Designing a minibinder for a DUF1330 domain-containing protein

The target is a DUF1330 domain-containing protein from a Gemmatimonadota bacterium.

Target sequence: MAVYKMIRIRVHDRDRCATYTRAASAALARHGGELLYQNERDAATRILVVRFPDAASSWAHQGDPEVQQALSTARGSFTRDIVALEGGP

Starting binder: MKLKKYKSENSLLIIAKNLEQQKELYKKIGREDIYEEVVKEFGSKDENVVALLSIEKKDDEVLLKVAFFDDEGNEKEFIFEISEEEFEKLKKVN

Predicted complex (target, then binder):
């Protein structure tokens, strides 16, 4: 069952946040994730929608060591809100 | 109107870029009551809120799930039952 995640990132430090978003984006391919939508607005607030083929893949992406290390390094550079919906194509 | 839409025979995902897109979707399927419930529970005044609409037909039931964030980061989630006719109309909205 597919899992769709919508992520809102409010950026406080562009360079440190960019390091995190690059790592998280690179990890999508490793875990079968697909970026479906990204808003065109200023880097201060970003909205992304990603699709995973199942919940296990979504958890593997979240727990990816490179993603977790990048998240730790970027601590304080952004805030992040996540909602997940199971189902859909 | 150009929607981000992904579909299969029994499912549909729509990414609505703002509240006006949501309103137009619900109006086109005759379900403006859904918009009124979403707006009543809406905790943000930013009309540019992005929302996920996930629809699945399973057995005799079609469920529409709507999710978005308000400006304070609160997750807002709704579940509505819609008819098969309404689901087929949603598949056709451009």

All structures and effects described here are computational predictions, not measurements.

1. The starting binder, the first working design, receives S to T at position 8 and I to L at position 15. S8 grazes target P89, while I15, on strand 2, rests against target Y37 and V49. With these edits, predicted binding appears diminished, and neither is kept. T8 engages P89 more fully and L15 retains both partners, so the contacts do not explain the loss.

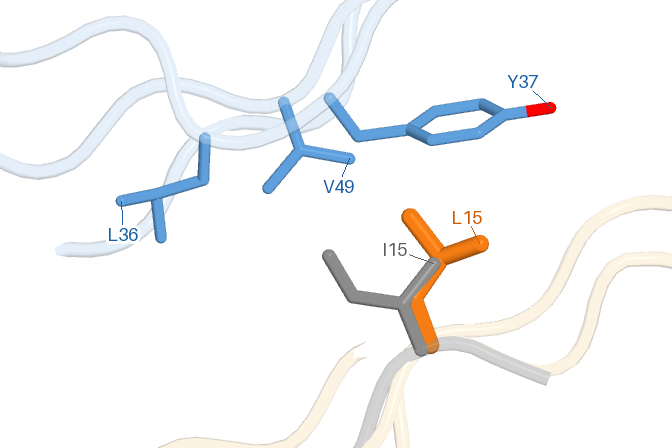
I to L at position 15, with the old side chain gray, the new one orange, and target L36, Y37 and V49 blue. Dashes in these pictures mark polar contacts in a single prediction; the discussion ignores those that don't recur across predictions.

2. Y to A at position 6 is paired with I to V at position 15. Y6, on strand 1, lies against target L36 and hydrogen-bonds to its backbone; I15 meets target Y37 and V49. Relative to the working design, the pair is predicted to strongly disfavor complex formation and is dropped. V15 keeps its partners, but A6 only skims target Y4 and P89, and binder L52 loses target M6 and V49. Shrinking both side chains probably loosens the hydrophobic face.

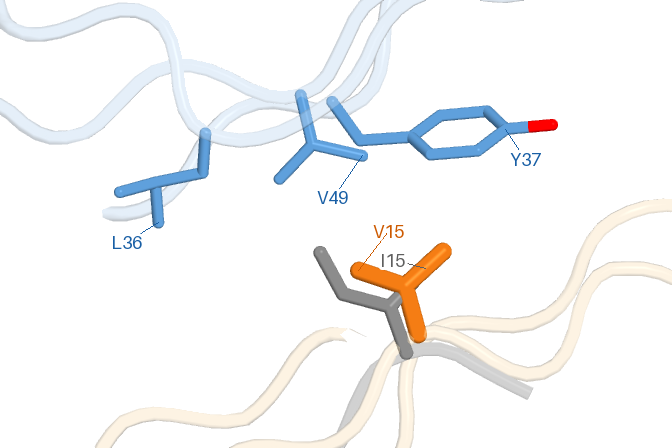
I to V at position 15, beside target L36, Y37 and V49.

3. The edit D to E at position 71 lengthens a loop residue that brushes target R8 and R10. If the binder undergoes this edit, the complex is expected to form about as readily, so D71 stays. E71 makes a backbone hydrogen bond to R10, apparently adding little.

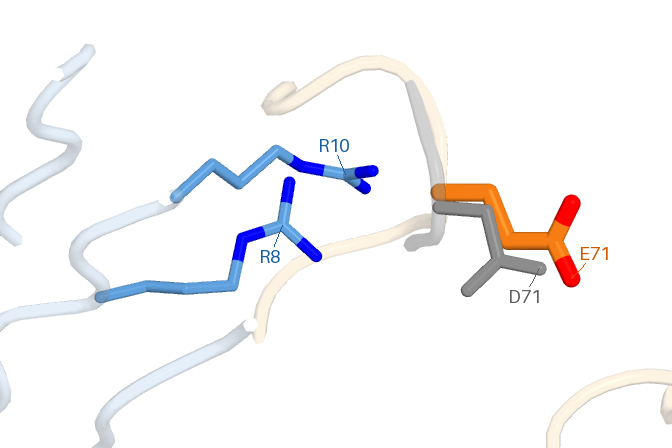
D to E at position 71, near target R8 and R10.

4. Strand 4 receives F to V at position 68 and F to G at position 69. F68 scarcely reaches target M6, whereas F69 contacts target M6, R8, D81, I82 and V83. For this variant, modelled binding deteriorates, and both edits are discarded. V68 remains peripheral and G69 only grazes M6 and R8, with contacts also shifting elsewhere. Losing the ring at 69 is the likelier cause, though it is not isolated.

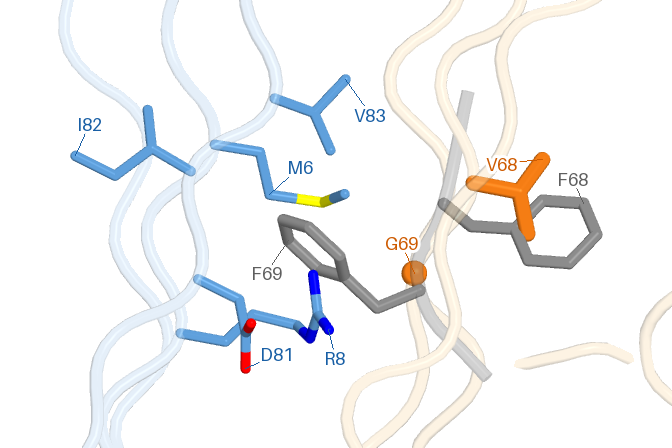
F to G at position 69 and F to V at position 68, with target M6, R8, D81, I82 and V83.

5. S to G at position 11 accompanies K to L at position 65. S11 sits against target G88 and P89, and K65 hydrogen-bonds to the backbone of target E86. In their presence, predicted binding appears diminished, and the working design stands. G11 keeps only a faint touch on P89, while L65 trades the hydrogen bond for contact with target L85. Either loss could be responsible.

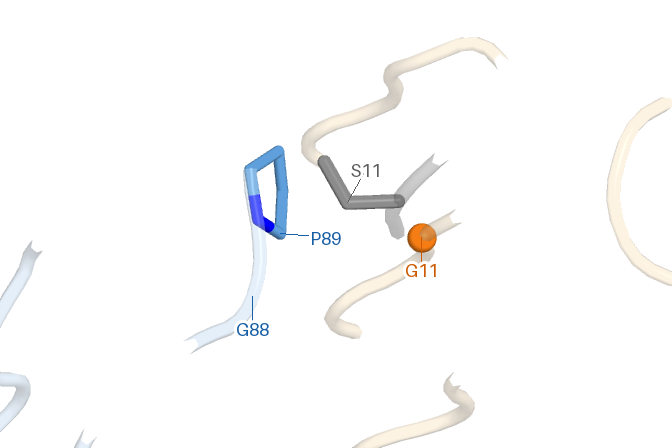
S to G at position 11, beside target G88 and P89.

6. L to I at position 52 alters a strand 3 residue nestled against target M6, V49 and L85. Relative to the working design, the edit seems to leave predicted complex formation unaffected and is not adopted. I52 meets the same residues, suggesting that this hydrophobic patch accepts either branching pattern.

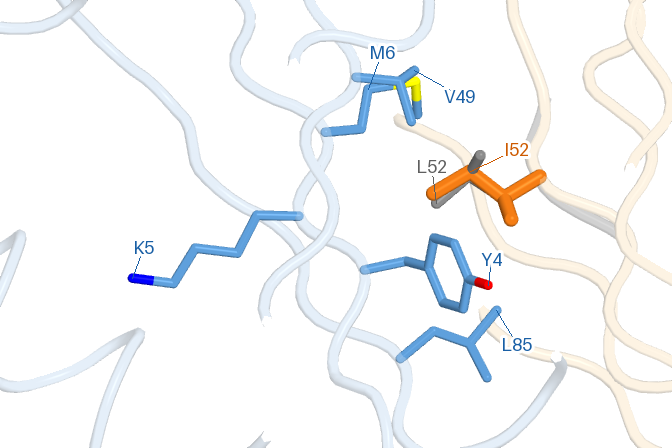
L to I at position 52, with target Y4, K5, M6, V49 and L85.

7. S to D at position 11 puts a charge on strand 2, where serine meets target G88 and P89. With this edit, the complex is predicted to form far less readily, and S11 stays. The binder cannot be placed reliably, so its new contacts are unknown. A carboxylate may be costly to desolvate beside glycine and proline, which offer no countercharge.

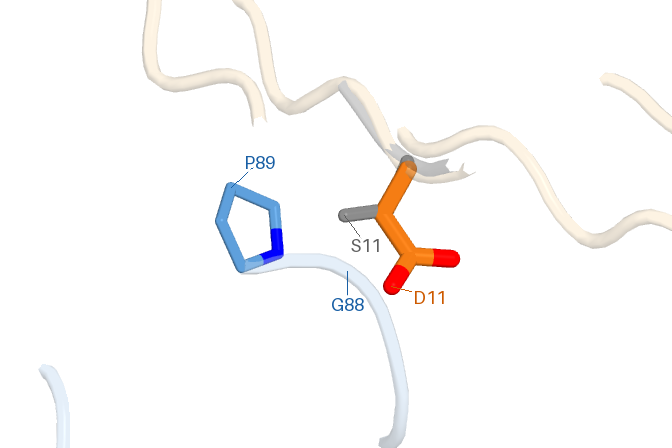
S to D at position 11, with target G88 and P89.

8. Y to F at position 6 removes the hydroxyl from the tyrosine that contacts target L36 and bonds to its backbone. For this variant, computed binding persists essentially unchanged, and Y6 is retained. F6 still leans on L36 without the hydrogen bond, which suggests that the ring matters more than the hydroxyl.

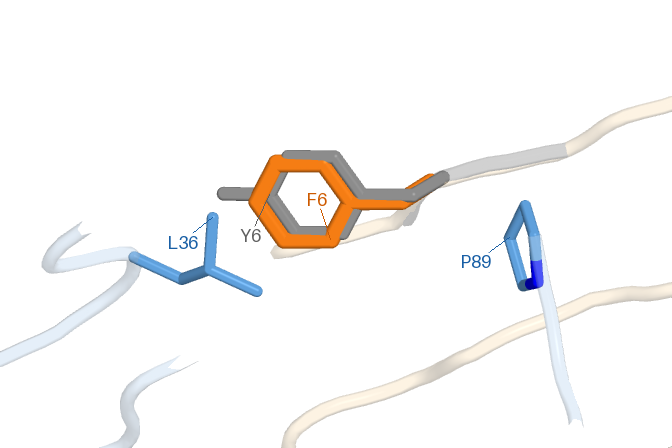
Y to F at position 6, near target L36 and P89.

9. Y to V at position 6 and K to N at position 65 replace the residues bonded to the backbones of target L36 and E86, respectively. With both present, predicted binding appears diminished, and neither is kept. V6 contacts target P89 instead of L36, and N65 merely brushes target L85. The result fits a preference for a ring at 6, although position 65 may contribute.

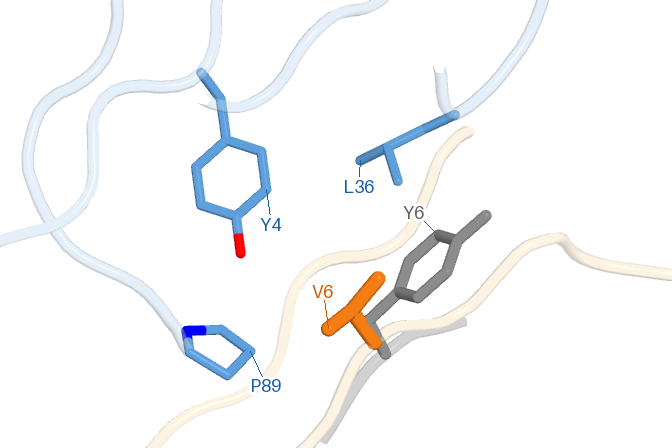
Y to V at position 6, with target Y4, L36 and P89.

10. K to S at position 7 comes with L to I at position 64. K7, on strand 1, skims target P89; L64, on strand 4, has no lasting target contact. Relative to the working design, the pair is predicted to favor complex formation, and both edits are carried forward. The new residues remain just as peripheral, while binder L52 gains target Y4 and binder K17 eases off target Y37. These shifts give no clear explanation, and neither edit can be credited alone.

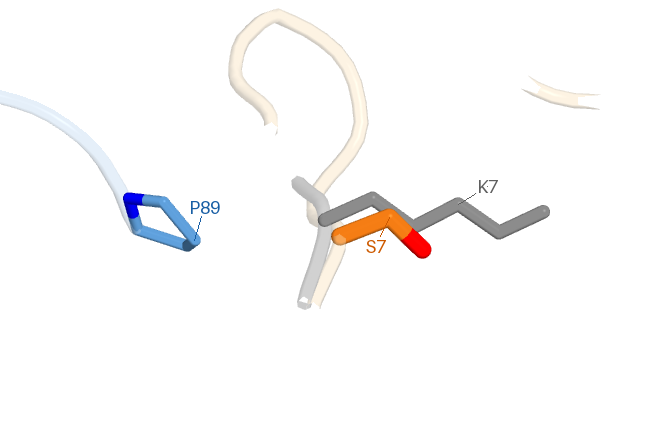
K to S at position 7, near target P89.

11. K to L at position 17 is combined with E to Y at position 56. Loop residue K17 now only grazes target Y37, while E56, on strand 3, lies against target G87 and hydrogen-bonds to the G88 backbone. If the binder undergoes both edits, the complex is expected to form far less readily, so they are dropped. No dependable bound arrangement emerges. Tyrosine may crowd the target's glycines, but the loop edit could also be responsible.

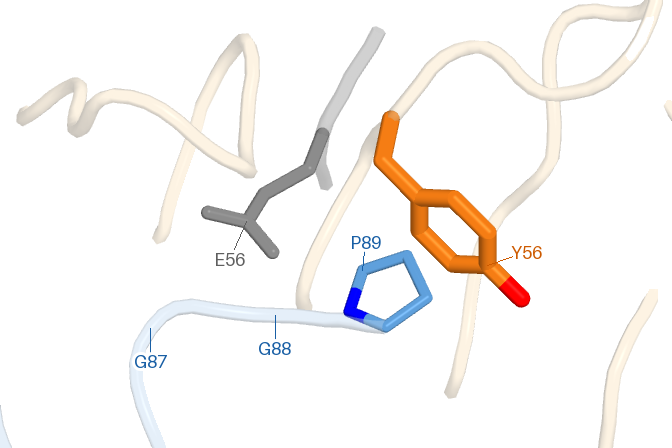
E to Y at position 56, with target G87, G88 and P89.

12. E to I at position 77 replaces a strand 5 glutamate that hardly reaches target L85. For this variant, predicted binding improves, and it becomes the working design. I77 settles against target V83 and L85, although binder L52 loses target Y4. A branched hydrocarbon, well suited to a strand, probably covers these nonpolar side chains better than a carboxylate can.

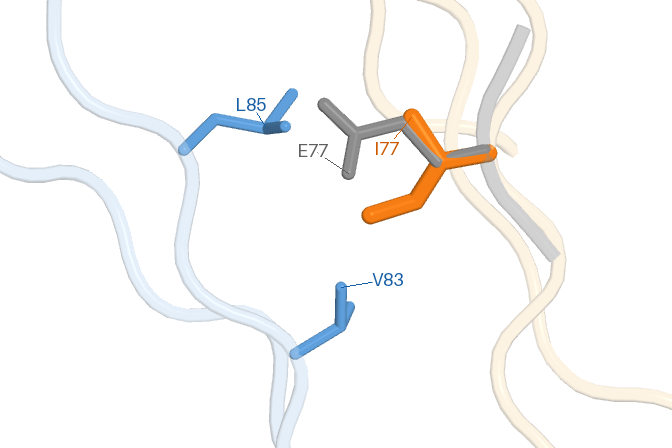
E to I at position 77, beside target V83 and L85.

13. L to I at position 12 changes a strand 2 residue in glancing contact with target G88 and P89. In its presence, modelled binding appears unaffected, and L12 stays. I12 only brushes P89. Elsewhere, lost hydrogen bonds may be offset by closer contact with target Y4 and Y37.

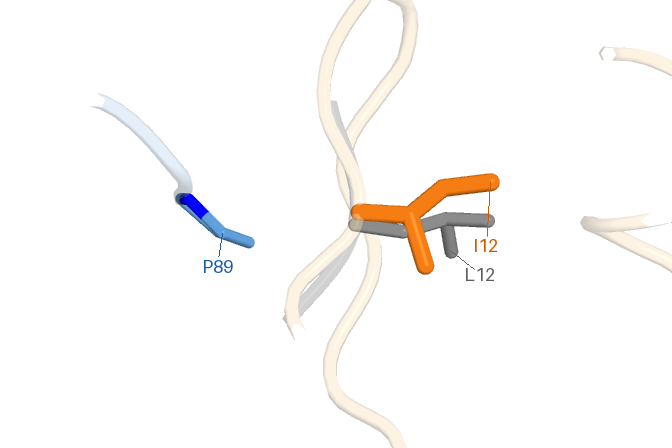
L to I at position 12, near target P89.

14. The binder's loops receive N to Y at position 48 and D to Q at position 71. N48 skims target R41, and D71 by now makes a backbone hydrogen bond to target R10. Relative to the working design, the pair is predicted to strongly disfavor complex formation and is discarded. Neither new residue holds a target contact, and binder Y6 and S54 lose their hydrogen bonds to target L36 and G87. Removing an acid near arginine may contribute, but the distant losses suggest a wider shift in docking.

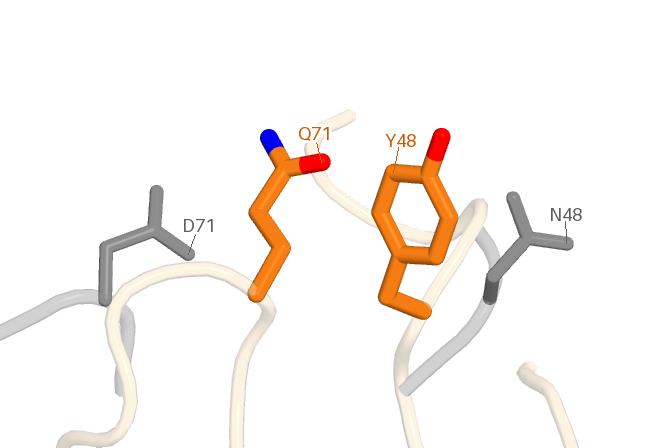
D to Q at position 71 and N to Y at position 48, with the old binder overlaid on the new pose and no target residue near enough to draw.

15. E to S at position 56 accompanies F to R at position 69. E56 engages target G87 and G88, and F69 spans target M6, R8 and D81 through V83. With these edits, the complex is predicted to form far less readily, and the working design stands. S56 scarcely reaches the glycines. R69 contacts D81 and bonds to the I82 backbone but gives up M6, R8 and V83. Its polar contacts probably cannot repay the lost packing, though the shortening at 56 may also matter.

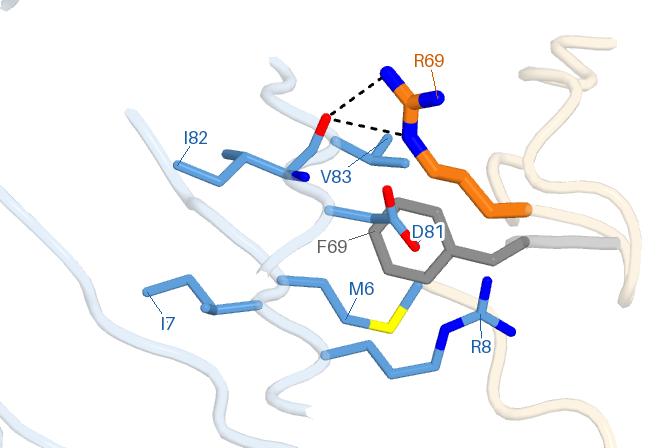
F to R at position 69, with target M6, R8, D81, I82 and V83.

16. S to V at position 7 replaces a serine lightly touching target P89. For this variant, computed binding stays about the same, and S7 is kept. V7 touches P89 just as lightly, so its added nonpolar surface probably goes unused.

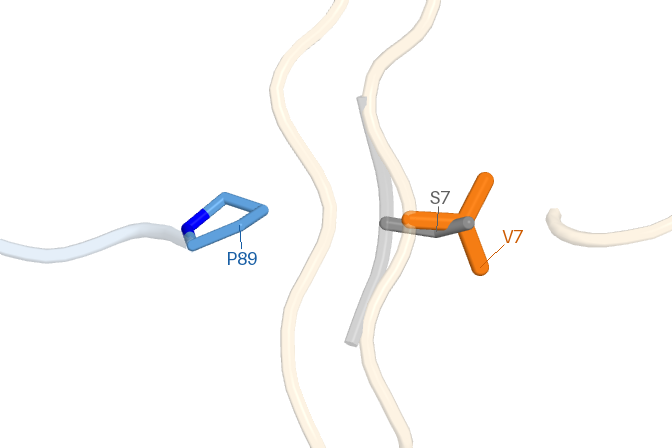
S to V at position 7, near target P89.

17. L to F at position 13 is paired with S to L at position 54. L13, on strand 2, contacts target Y4 and P89; S54, on strand 3, meets target L85 and hydrogen-bonds to the G87 backbone. In their presence, predicted binding appears enhanced, and both enter the working design. F13 keeps its partners and adds target L36 and V49, while L54 lies along L85, G87 and G88. Broader nonpolar coverage seems to outweigh the hydrogen bonds lost at binder positions 6 and 54, though each edit's share is unknown.

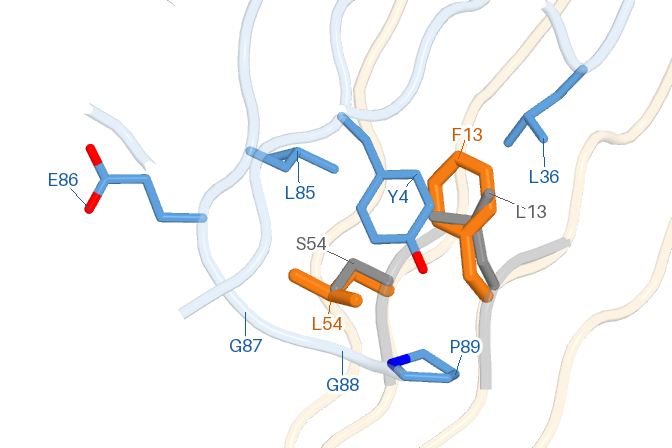
S to L at position 54 and L to F at position 13, with target Y4, L36 and L85 through P89.

18. F to L at position 69 replaces the ring set against target M6, R8, D81, I82 and V83. Relative to the working design, the edit seems to leave predicted complex formation unaffected, so F69 remains. L69 preserves all these contacts. Taken with the glycine and arginine designs, this suggests a need for hydrophobic bulk, aromatic or not.

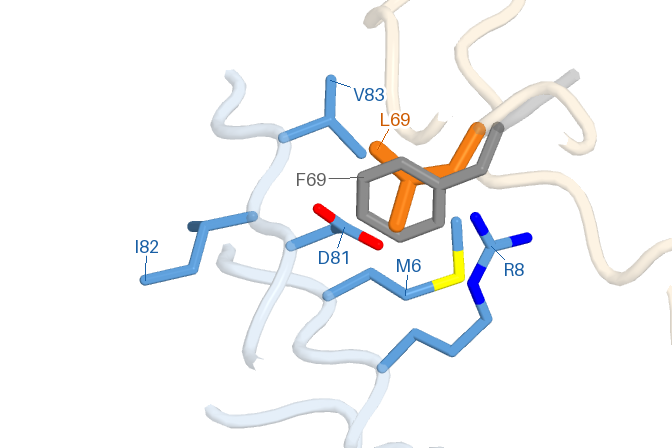
F to L at position 69, with target M6, R8, D81, I82 and V83.

Design 17 is the best overall, with a confidently modelled interface and far better predicted binding than the starting binder. It carries K to S at position 7, L to F at position 13, S to L at position 54, L to I at position 64 and E to I at position 77.

Final binder: MKLKKYSSENSLFIIAKNLEQQKELYKKIGREDIYEEVVKEFGSKDENVVALLLIEKKDDEVLIKVAFFDDEGNEKIFIFEISEEEFEKLKKVN

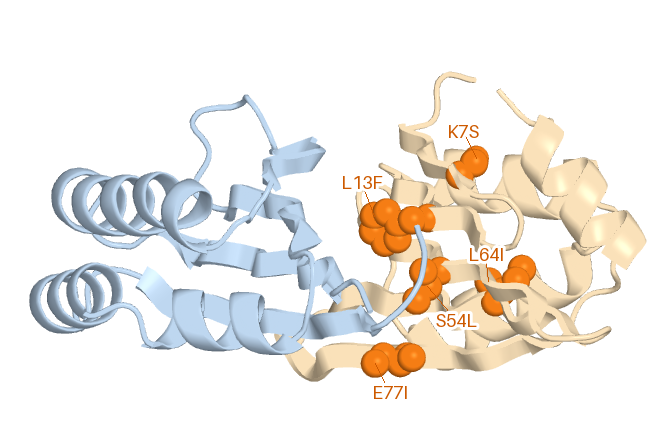
The final complex, with the target pale blue, the binder pale orange and the side chains that differ from the start as orange spheres.

For this target, the predictions favor a broad hydrophobic face across the binder's strands. On one side, aromatic rings at binder positions 6 and 13, together with I15, cover target Y4, L36, Y37 and V49. Binder V50 and either leucine or isoleucine at 52 extend that face over target M6. On the other side, phenylalanine or leucine at 69 and isoleucine at 77 cover the patch around target M6, V83 and L85. Along the target's tail, G87 to P89, the favored binder residues are a small neutral S11, a nonpolar L54 and a hydrogen-bonding E56. Only the gain at 77 is traced to a single edit; those at 13 and 54, and at 7 and 64, belong to pairs.

The predictions most directly disfavor aspartate at binder position 11. Less certainly, because the edits come in pairs, they argue against small side chains at 6, glycine or arginine at 69, and giving up I15, E56, K65 or the acid at 71.